The target is the MULE domain of Arabidopsis thaliana protein FAR1-RELATED SEQUENCE 2.

Target sequence: VVLFDTFYVRNGYRIPFAPFIGVSHHRQYVLLGCALIGEVSESTYSWLFRTWLKAVGGQAPGVMITDQDKLLSDIVVEVFPDVRHIFCLWSVLSKIS

Starting minibinder sequence: MKERLLKAADILEKIVEELKDKFPKEIVKQEKELVKIFRAAIKKIDENPELFEEGSGKERAYPVTVDFKGQRVNVFIFVNGDSLLAYFRTN

Backbone model:
């Protein structure tokens, strides 16, 4: 399970930061990485996800959790065609802890 | 490149501190650890300038290994134009 968190980019803060957070088999949070987004665009998200995929050795996540965003959803499906894409609210993140 | 990485770390640190009360505490804790790991990676890159590939093109990859709280963390920094991806892996 990989969480890509765009809260800082989307929710009125317009701050170019998005962390990647995994949940391990032992229910521990694993910091996978972060992104600085120069421009909110399809090309930027496409580059981020394709580069992340290369970094993990081509192993696409089975489940990806993101903020609700049509642009982001389109890119997630394009780059990870077999992924289960789930939209996440902050209350859900609290329950995972 | 170093300047860009340092600016990124400063932005992250400021954001995490300003917004710490808006997120679950566990997420804030992870984001604070991310900032510390990122700064340690920048220091390692600064100490080993041969890790920077100077040249043309927009995309760069900088593999470094840092010790953080007694744990080895492999940090892979990818840059494309104004965007950056840092991927962390523990061994």
């Amino acid at each position: 399970v990989v969480l890509f968190d765009t809260f800082y980019v989307r929710n009125g803060y317009r701050i170019p930061f998005a962390p990647f957070i995994g949940v391990s088999h032992h229910r521990q949070y694993v910091l996978l990485g972060c992104a600085l987004i120069g421009e909110v665009s399809e090309s930027t998200y496409s580059w981020l996800f394709r580069t992340w995929l290369k970094a993990v050795g081509g192993q696409a996540p089975g489940v990806m959790i993101t903020d609700q965003d049509k642009l982001l959803s389109d890119i997630v499906v394009e780059v990870f065609p077999d992924v289960r894409h789930i939209f996440c609210l902050w209350s859900v993140l609290s329950k995972i802890s | 490149m170093k300047e860009r990485l340092l600016k990124a770390a400063d932005i992250l640190e400021k954001i995490v501190e300003e917004l710490k009360d808006k997120f679950p505490k566990e997420i804030v804790k992870q984001e604070k650890e991310l900032v510390k790991i990122f700064r340690a990676a920048i220091k390692k890159i600064d100490e080993n300038p041969e890790l920077f590939e100077e040249g043309s093109g927009k995309e760069r990859a900088y593999p470094v290994t840092v010790d953080f709280k007694g744990q080895r963390v492999n940090v892979f920094i990818f840059v494309n134009g104004d965007s950056l991806l840092a991927y962390f892996r523990t061994n």

All structures, and all verdicts on whether binding rises, falls or holds, are computed rather than measured.

## Design 1

Problem: If the binder changes leucine 12 to glutamate, isoleucine 27 to methionine and leucine 85 to threonine, does predicted binding get stronger?

Solution: No, it is predicted to weaken. Originally, binder Leu12 meets target Phe17, Ile27 meets target Trp90, and Leu85 nestles among target Phe20, Trp47, Thr51 and Trp52. The variant cannot be placed reliably on the target. Polar groups plausibly suit these greasy sites poorly, but no substitution is isolated. The starting design stays.

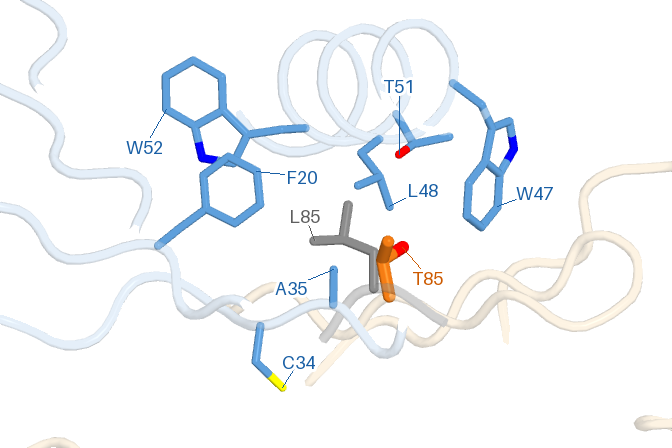
Leucine 85 to threonine, with the old side chain gray, the new one orange, and target residues including Phe20, Trp47 and Trp52 blue. Here and below, any dashes link polar atoms that lie close in one sampled model; the description keeps to bonds found in a majority of the models.

## Design 2

Problem: Is changing binder phenylalanine 23 to isoleucine, leucine 85 to phenylalanine and tyrosine 87 to isoleucine neutral for binding?

Solution: No, it is predicted to be detrimental. Binder loop residue 23 keeps target Trp90 but loses Phe7 and Tyr8. On the binder's third strand, Ile87 loses target Trp52 and Val56, while Phe85 additionally reaches target Cys34, Ala35 and Leu48. Lost aromatic contacts or crowding at 85 could be responsible. None is kept.

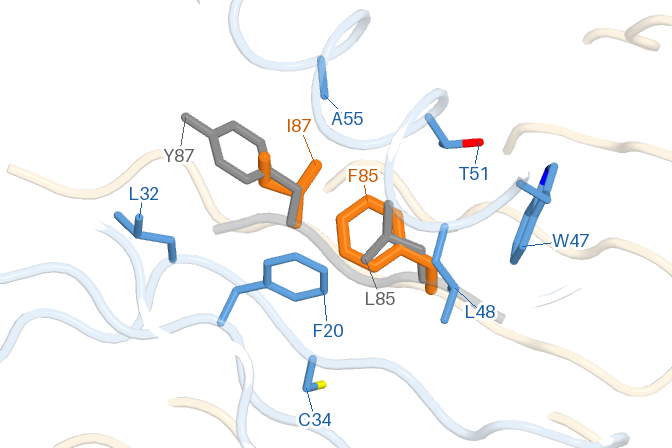
Leucine 85 to phenylalanine and tyrosine 87 to isoleucine, with target Phe20, Trp47 and Ala55.

## Design 3

Problem: Describe the predicted binding consequence of changing binder phenylalanine 78 to tryptophan and serine 83 to phenylalanine.

Solution: None. On the binder's second strand, either ring at 78 covers target Trp47, Thr51 and Ala55. Binder position 83 trades a hydrogen bond to the target's Gly38 backbone for wider contact, including target Leu36, Ile37 and Leu48, and the binder shifts. Gains and losses may cancel. Neither substitution is kept.

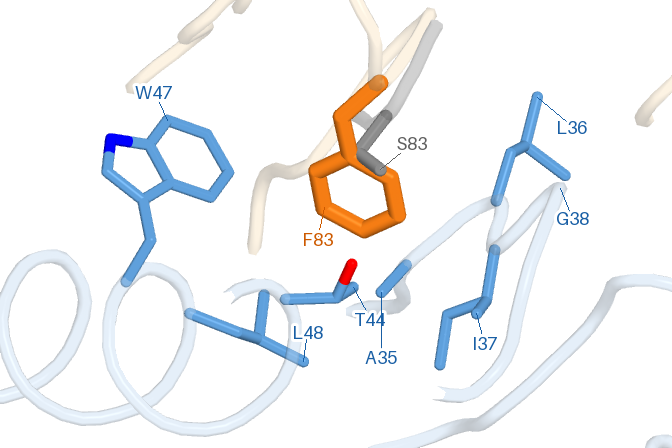
Serine 83 to phenylalanine, with target Leu36, Gly38 and Trp47.

## Design 4

Problem: If the binder changes alanine 86 to tryptophan, does predicted binding get stronger?

Solution: No, it is expected to stay about the same. Binder residue 86 keeps its backbone hydrogen bond with target Cys34, and the new ring lies along target Cys34, Ala35 and Leu36. The binder also shifts, rearranging its first helix's contacts, which may offset the added surface. Ala86 stays.

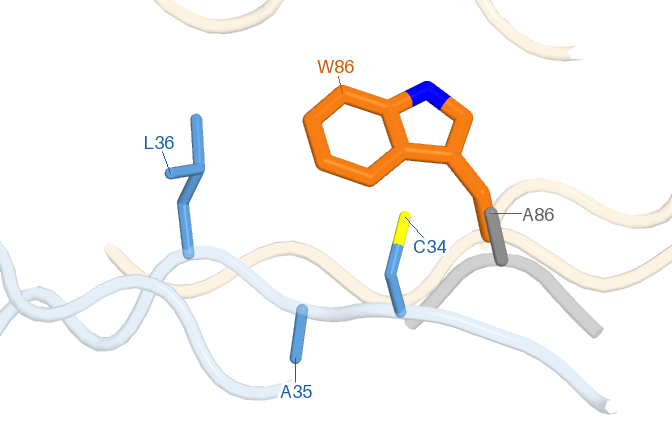
Alanine 86 to tryptophan, with target Cys34, Ala35 and Leu36.

## Design 5

Problem: Is changing binder isoleucine 15 to phenylalanine, phenylalanine 23 to leucine and tyrosine 87 to alanine neutral for binding?

Solution: Yes, it is computed to be neutral. In the binder's first helix, residue 15 exchanges target Tyr8 and Ile15 for Val9 and Phe17. Binder Leu23 retains target Phe7 and Trp90, while Ala87 only grazes the target. Either the removed rings matter little or the new one compensates. The set is dropped.

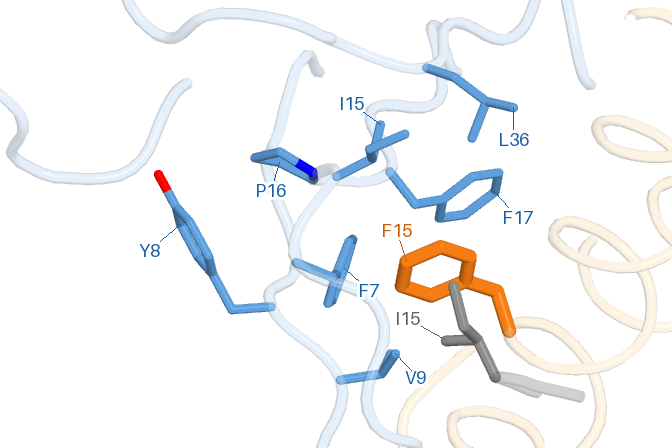
Isoleucine 15 to phenylalanine, with target Tyr8, Val9 and Phe17.

## Design 6

Problem: Describe the predicted binding consequence of changing binder asparagine 80 to phenylalanine.

Solution: Improvement, though slight. This second-strand position rests against target Trp47 before and after, and an aromatic ring probably suits the indole better than a polar amide does. Contacts also change elsewhere, with binder Ile11 and Leu12 reaching target Leu36. This becomes the best design so far.

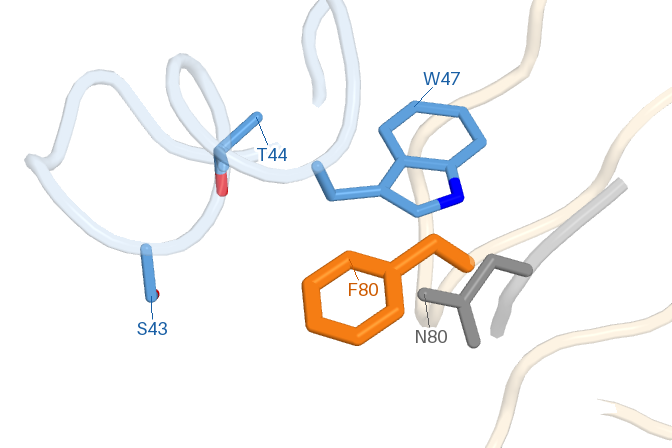
Asparagine 80 to phenylalanine, with target Ser43, Thr44 and Trp47.

## Design 7

Problem: If the best design so far changes lysine 14 to asparagine and alanine 86 to valine, does predicted binding get stronger?

Solution: Yes, it is predicted to strengthen. Binder Lys14, in the first helix, only brushes target Asn11 and Tyr13, and its replacement makes no lasting contact. Binder Val86 keeps the backbone bond with target Cys34. These contacts do not explain the gain. Valine's preference for strands might help, but neither substitution is isolated. Both carry forward.

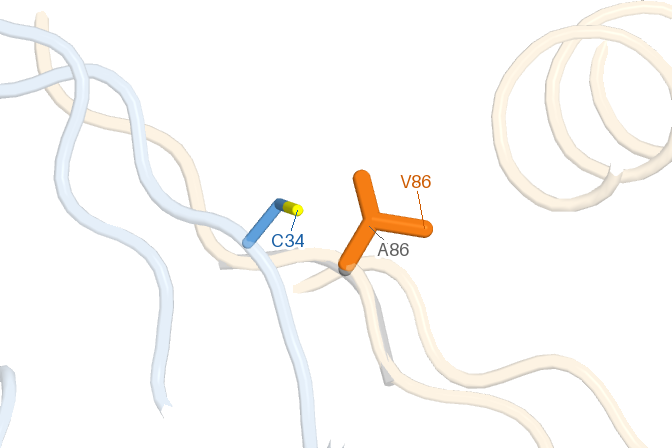
Alanine 86 to valine, with target Cys34.

## Design 8

Problem: Is changing binder isoleucine 15 to alanine, glutamate 18 to glutamine and glutamate 31 to methionine neutral for binding?

Solution: No, it is predicted to be beneficial. Binder residue 15 still touches target Val9 and Phe17, and Gln18 adds a hydrogen bond to the target's Arg10 backbone. In the binder's second helix, Met31 keeps target Phe17 and Leu31 and adds Pro19. Removing a charge from this hydrophobic patch plausibly helps, although the credit belongs to the group. All three join the best design so far.

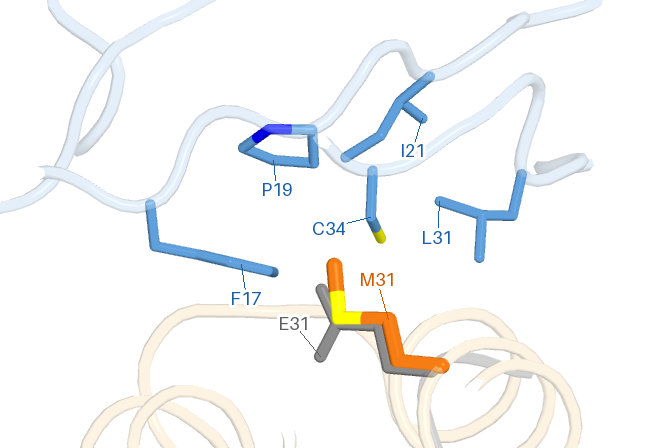
Glutamate 31 to methionine, with target Phe17, Pro19 and Leu31.

## Design 9

Problem: Describe the predicted binding consequence of changing binder methionine 31 to isoleucine.

Solution: None. Binder Ile31 holds on to target Phe17 and Leu31 and swaps target Pro19 for Cys34. The patch appears to accept either a flexible or a branched hydrophobic side chain. Met31 stays.

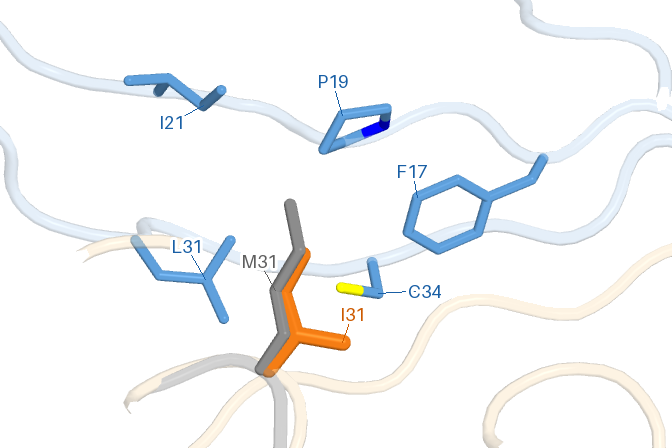
Methionine 31 to isoleucine, with target Phe17, Pro19, Leu31 and Cys34.

## Design 10

Problem: If the binder changes leucine 12 to phenylalanine, does predicted binding get stronger?

Solution: No, it is expected to stay about the same. From the binder's first helix, Leu12 already meets target Phe17 and Leu36. The ring extends to target Cys34 and Ala35, but binder Phe23 loses target Phe17, so the bulk may merely redistribute contact. Leu12 stays.

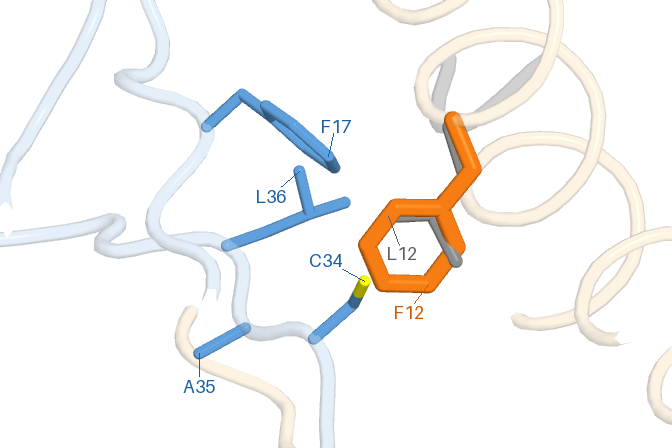
Leucine 12 to phenylalanine, with target Phe17, Cys34, Ala35 and Leu36.

## Design 11

Problem: Is changing binder glutamine 18 to tryptophan, lysine 22 to serine and aspartate 82 to histidine neutral for binding?

Solution: Yes, it is modelled as neutral. Binder Trp18 loses the bond to target Arg10. Binder Ser22 loses target Phe7 but keeps its backbone bond to target Trp90, and binder loop residue 82 remains peripheral. New hydrogen bonds, from binder Asn14 to target Asn11 and binder Glu26 to the target's Tyr29 backbone, may compensate. Nothing carries forward.

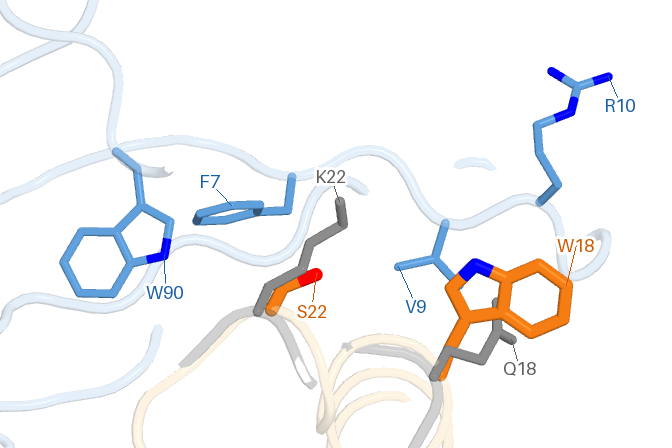
Glutamine 18 to tryptophan and lysine 22 to serine, with target Phe7, Val9, Arg10 and Trp90.

## Design 12

Problem: Describe the predicted binding consequence of changing binder leucine 12 to phenylalanine and isoleucine 27 to leucine.

Solution: None. Binder Phe12 again adds target Cys34 and Ala35. In the binder's second helix, Leu27 keeps target Ile21, Tyr29 and Leu31 but loses Val30, and binder Phe23 also sheds contacts. Since Phe12 alone is neutral, position 27 seems to tolerate either isomer. Neither substitution is kept.

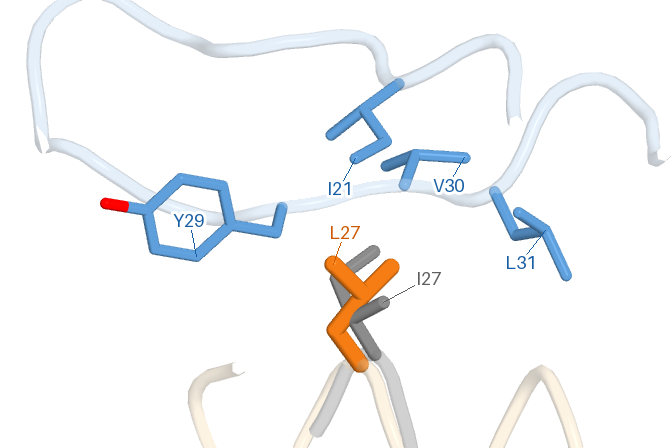
Isoleucine 27 to leucine, with target Ile21, Tyr29, Val30 and Leu31.

## Design 13

Problem: If the binder changes alanine 15 to isoleucine, phenylalanine 78 to methionine and leucine 85 to alanine, does predicted binding get stronger?

Solution: No, it is predicted to weaken. Binder Leu85 reaches target Phe20, Leu48, Thr51 and Trp52, whereas alanine meets only target Ala35 and Trp47. Binder Met78 loses target Ala55. Binder residue 15 keeps its partners, but nearby Gln18 loses its bond to target Arg10. An underfilled pocket at 85 is a plausible cause, though not an isolated one. The best design so far stands.

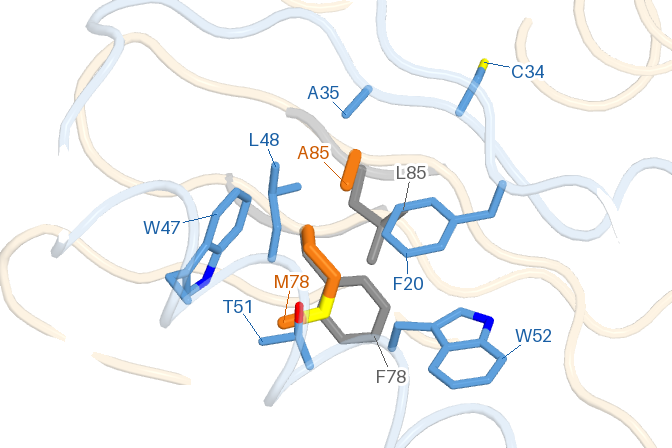
Leucine 85 to alanine and phenylalanine 78 to methionine, with target Phe20, Trp47, Thr51 and Trp52.

## Design 14

Problem: Is changing binder tyrosine 87 to threonine neutral for binding?

Solution: Yes, it is predicted to be neutral. Binder Tyr87 lies against target Leu32, Ala55 and Val56, while threonine retains only Ala55. Together with the neutral set containing Ala87, this suggests that the ring contributes little and that the decline in Design 2 may arise elsewhere. Tyr87 stays.

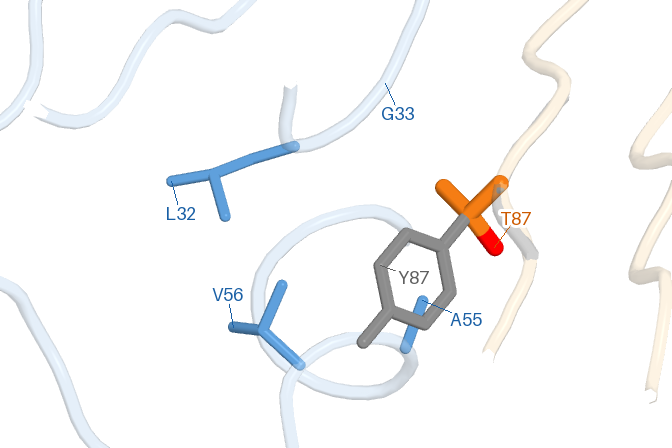
Tyrosine 87 to threonine, with target Leu32, Ala55 and Val56.

## What the predictions favor

The overall best is Design 8, which carries Asn14, Ala15, Gln18, Met31, Phe80 and Val86. It is predicted to bind far better than the start, with moderate confidence in its modelled interface.

Final sequence: MKERLLKAADILENAVEQLKDKFPKEIVKQMKELVKIFRAAIKKIDENPELFEEGSGKERAYPVTVDFKGQRVNVFIFVFGDSLLVYFRTN

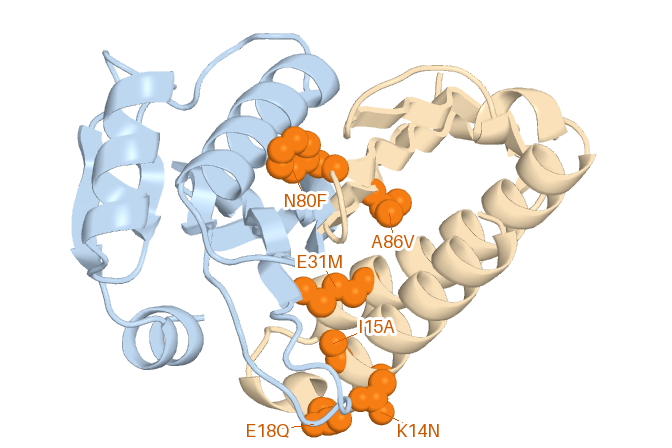
The final complex, with the target pale blue, the binder pale orange and side chains that differ from the start as orange spheres.

The predictions favor a binder strand whose positions 84 and 86 pair with the backbone of target Leu36 and Cys34. Between them, leucine looks best at binder position 85, beside target Phe20 and Trp52. Every design with threonine, phenylalanine or alanine there fares worse, though always alongside other substitutions. Aromatic rings at binder positions 78 and 80 suit target Trp47.

Across the binder's helices and their connecting loop, hydrophobic residues at 12, 19, 23, 27, 31 and 34 cover the patch around target Phe17 and Leu31. A small residue at binder position 15, a hydrogen-bonding amide at 18 and a nonpolar side chain at 31 are favored as a group, as are Asn14 and Val86 as a pair.

The predictions argue against placing charge on these hydrophobic surfaces or resizing binder Leu85. Larger aromatic side chains at binder positions 12, 83 and 86 touch more of the target but bring no expected gain in binding.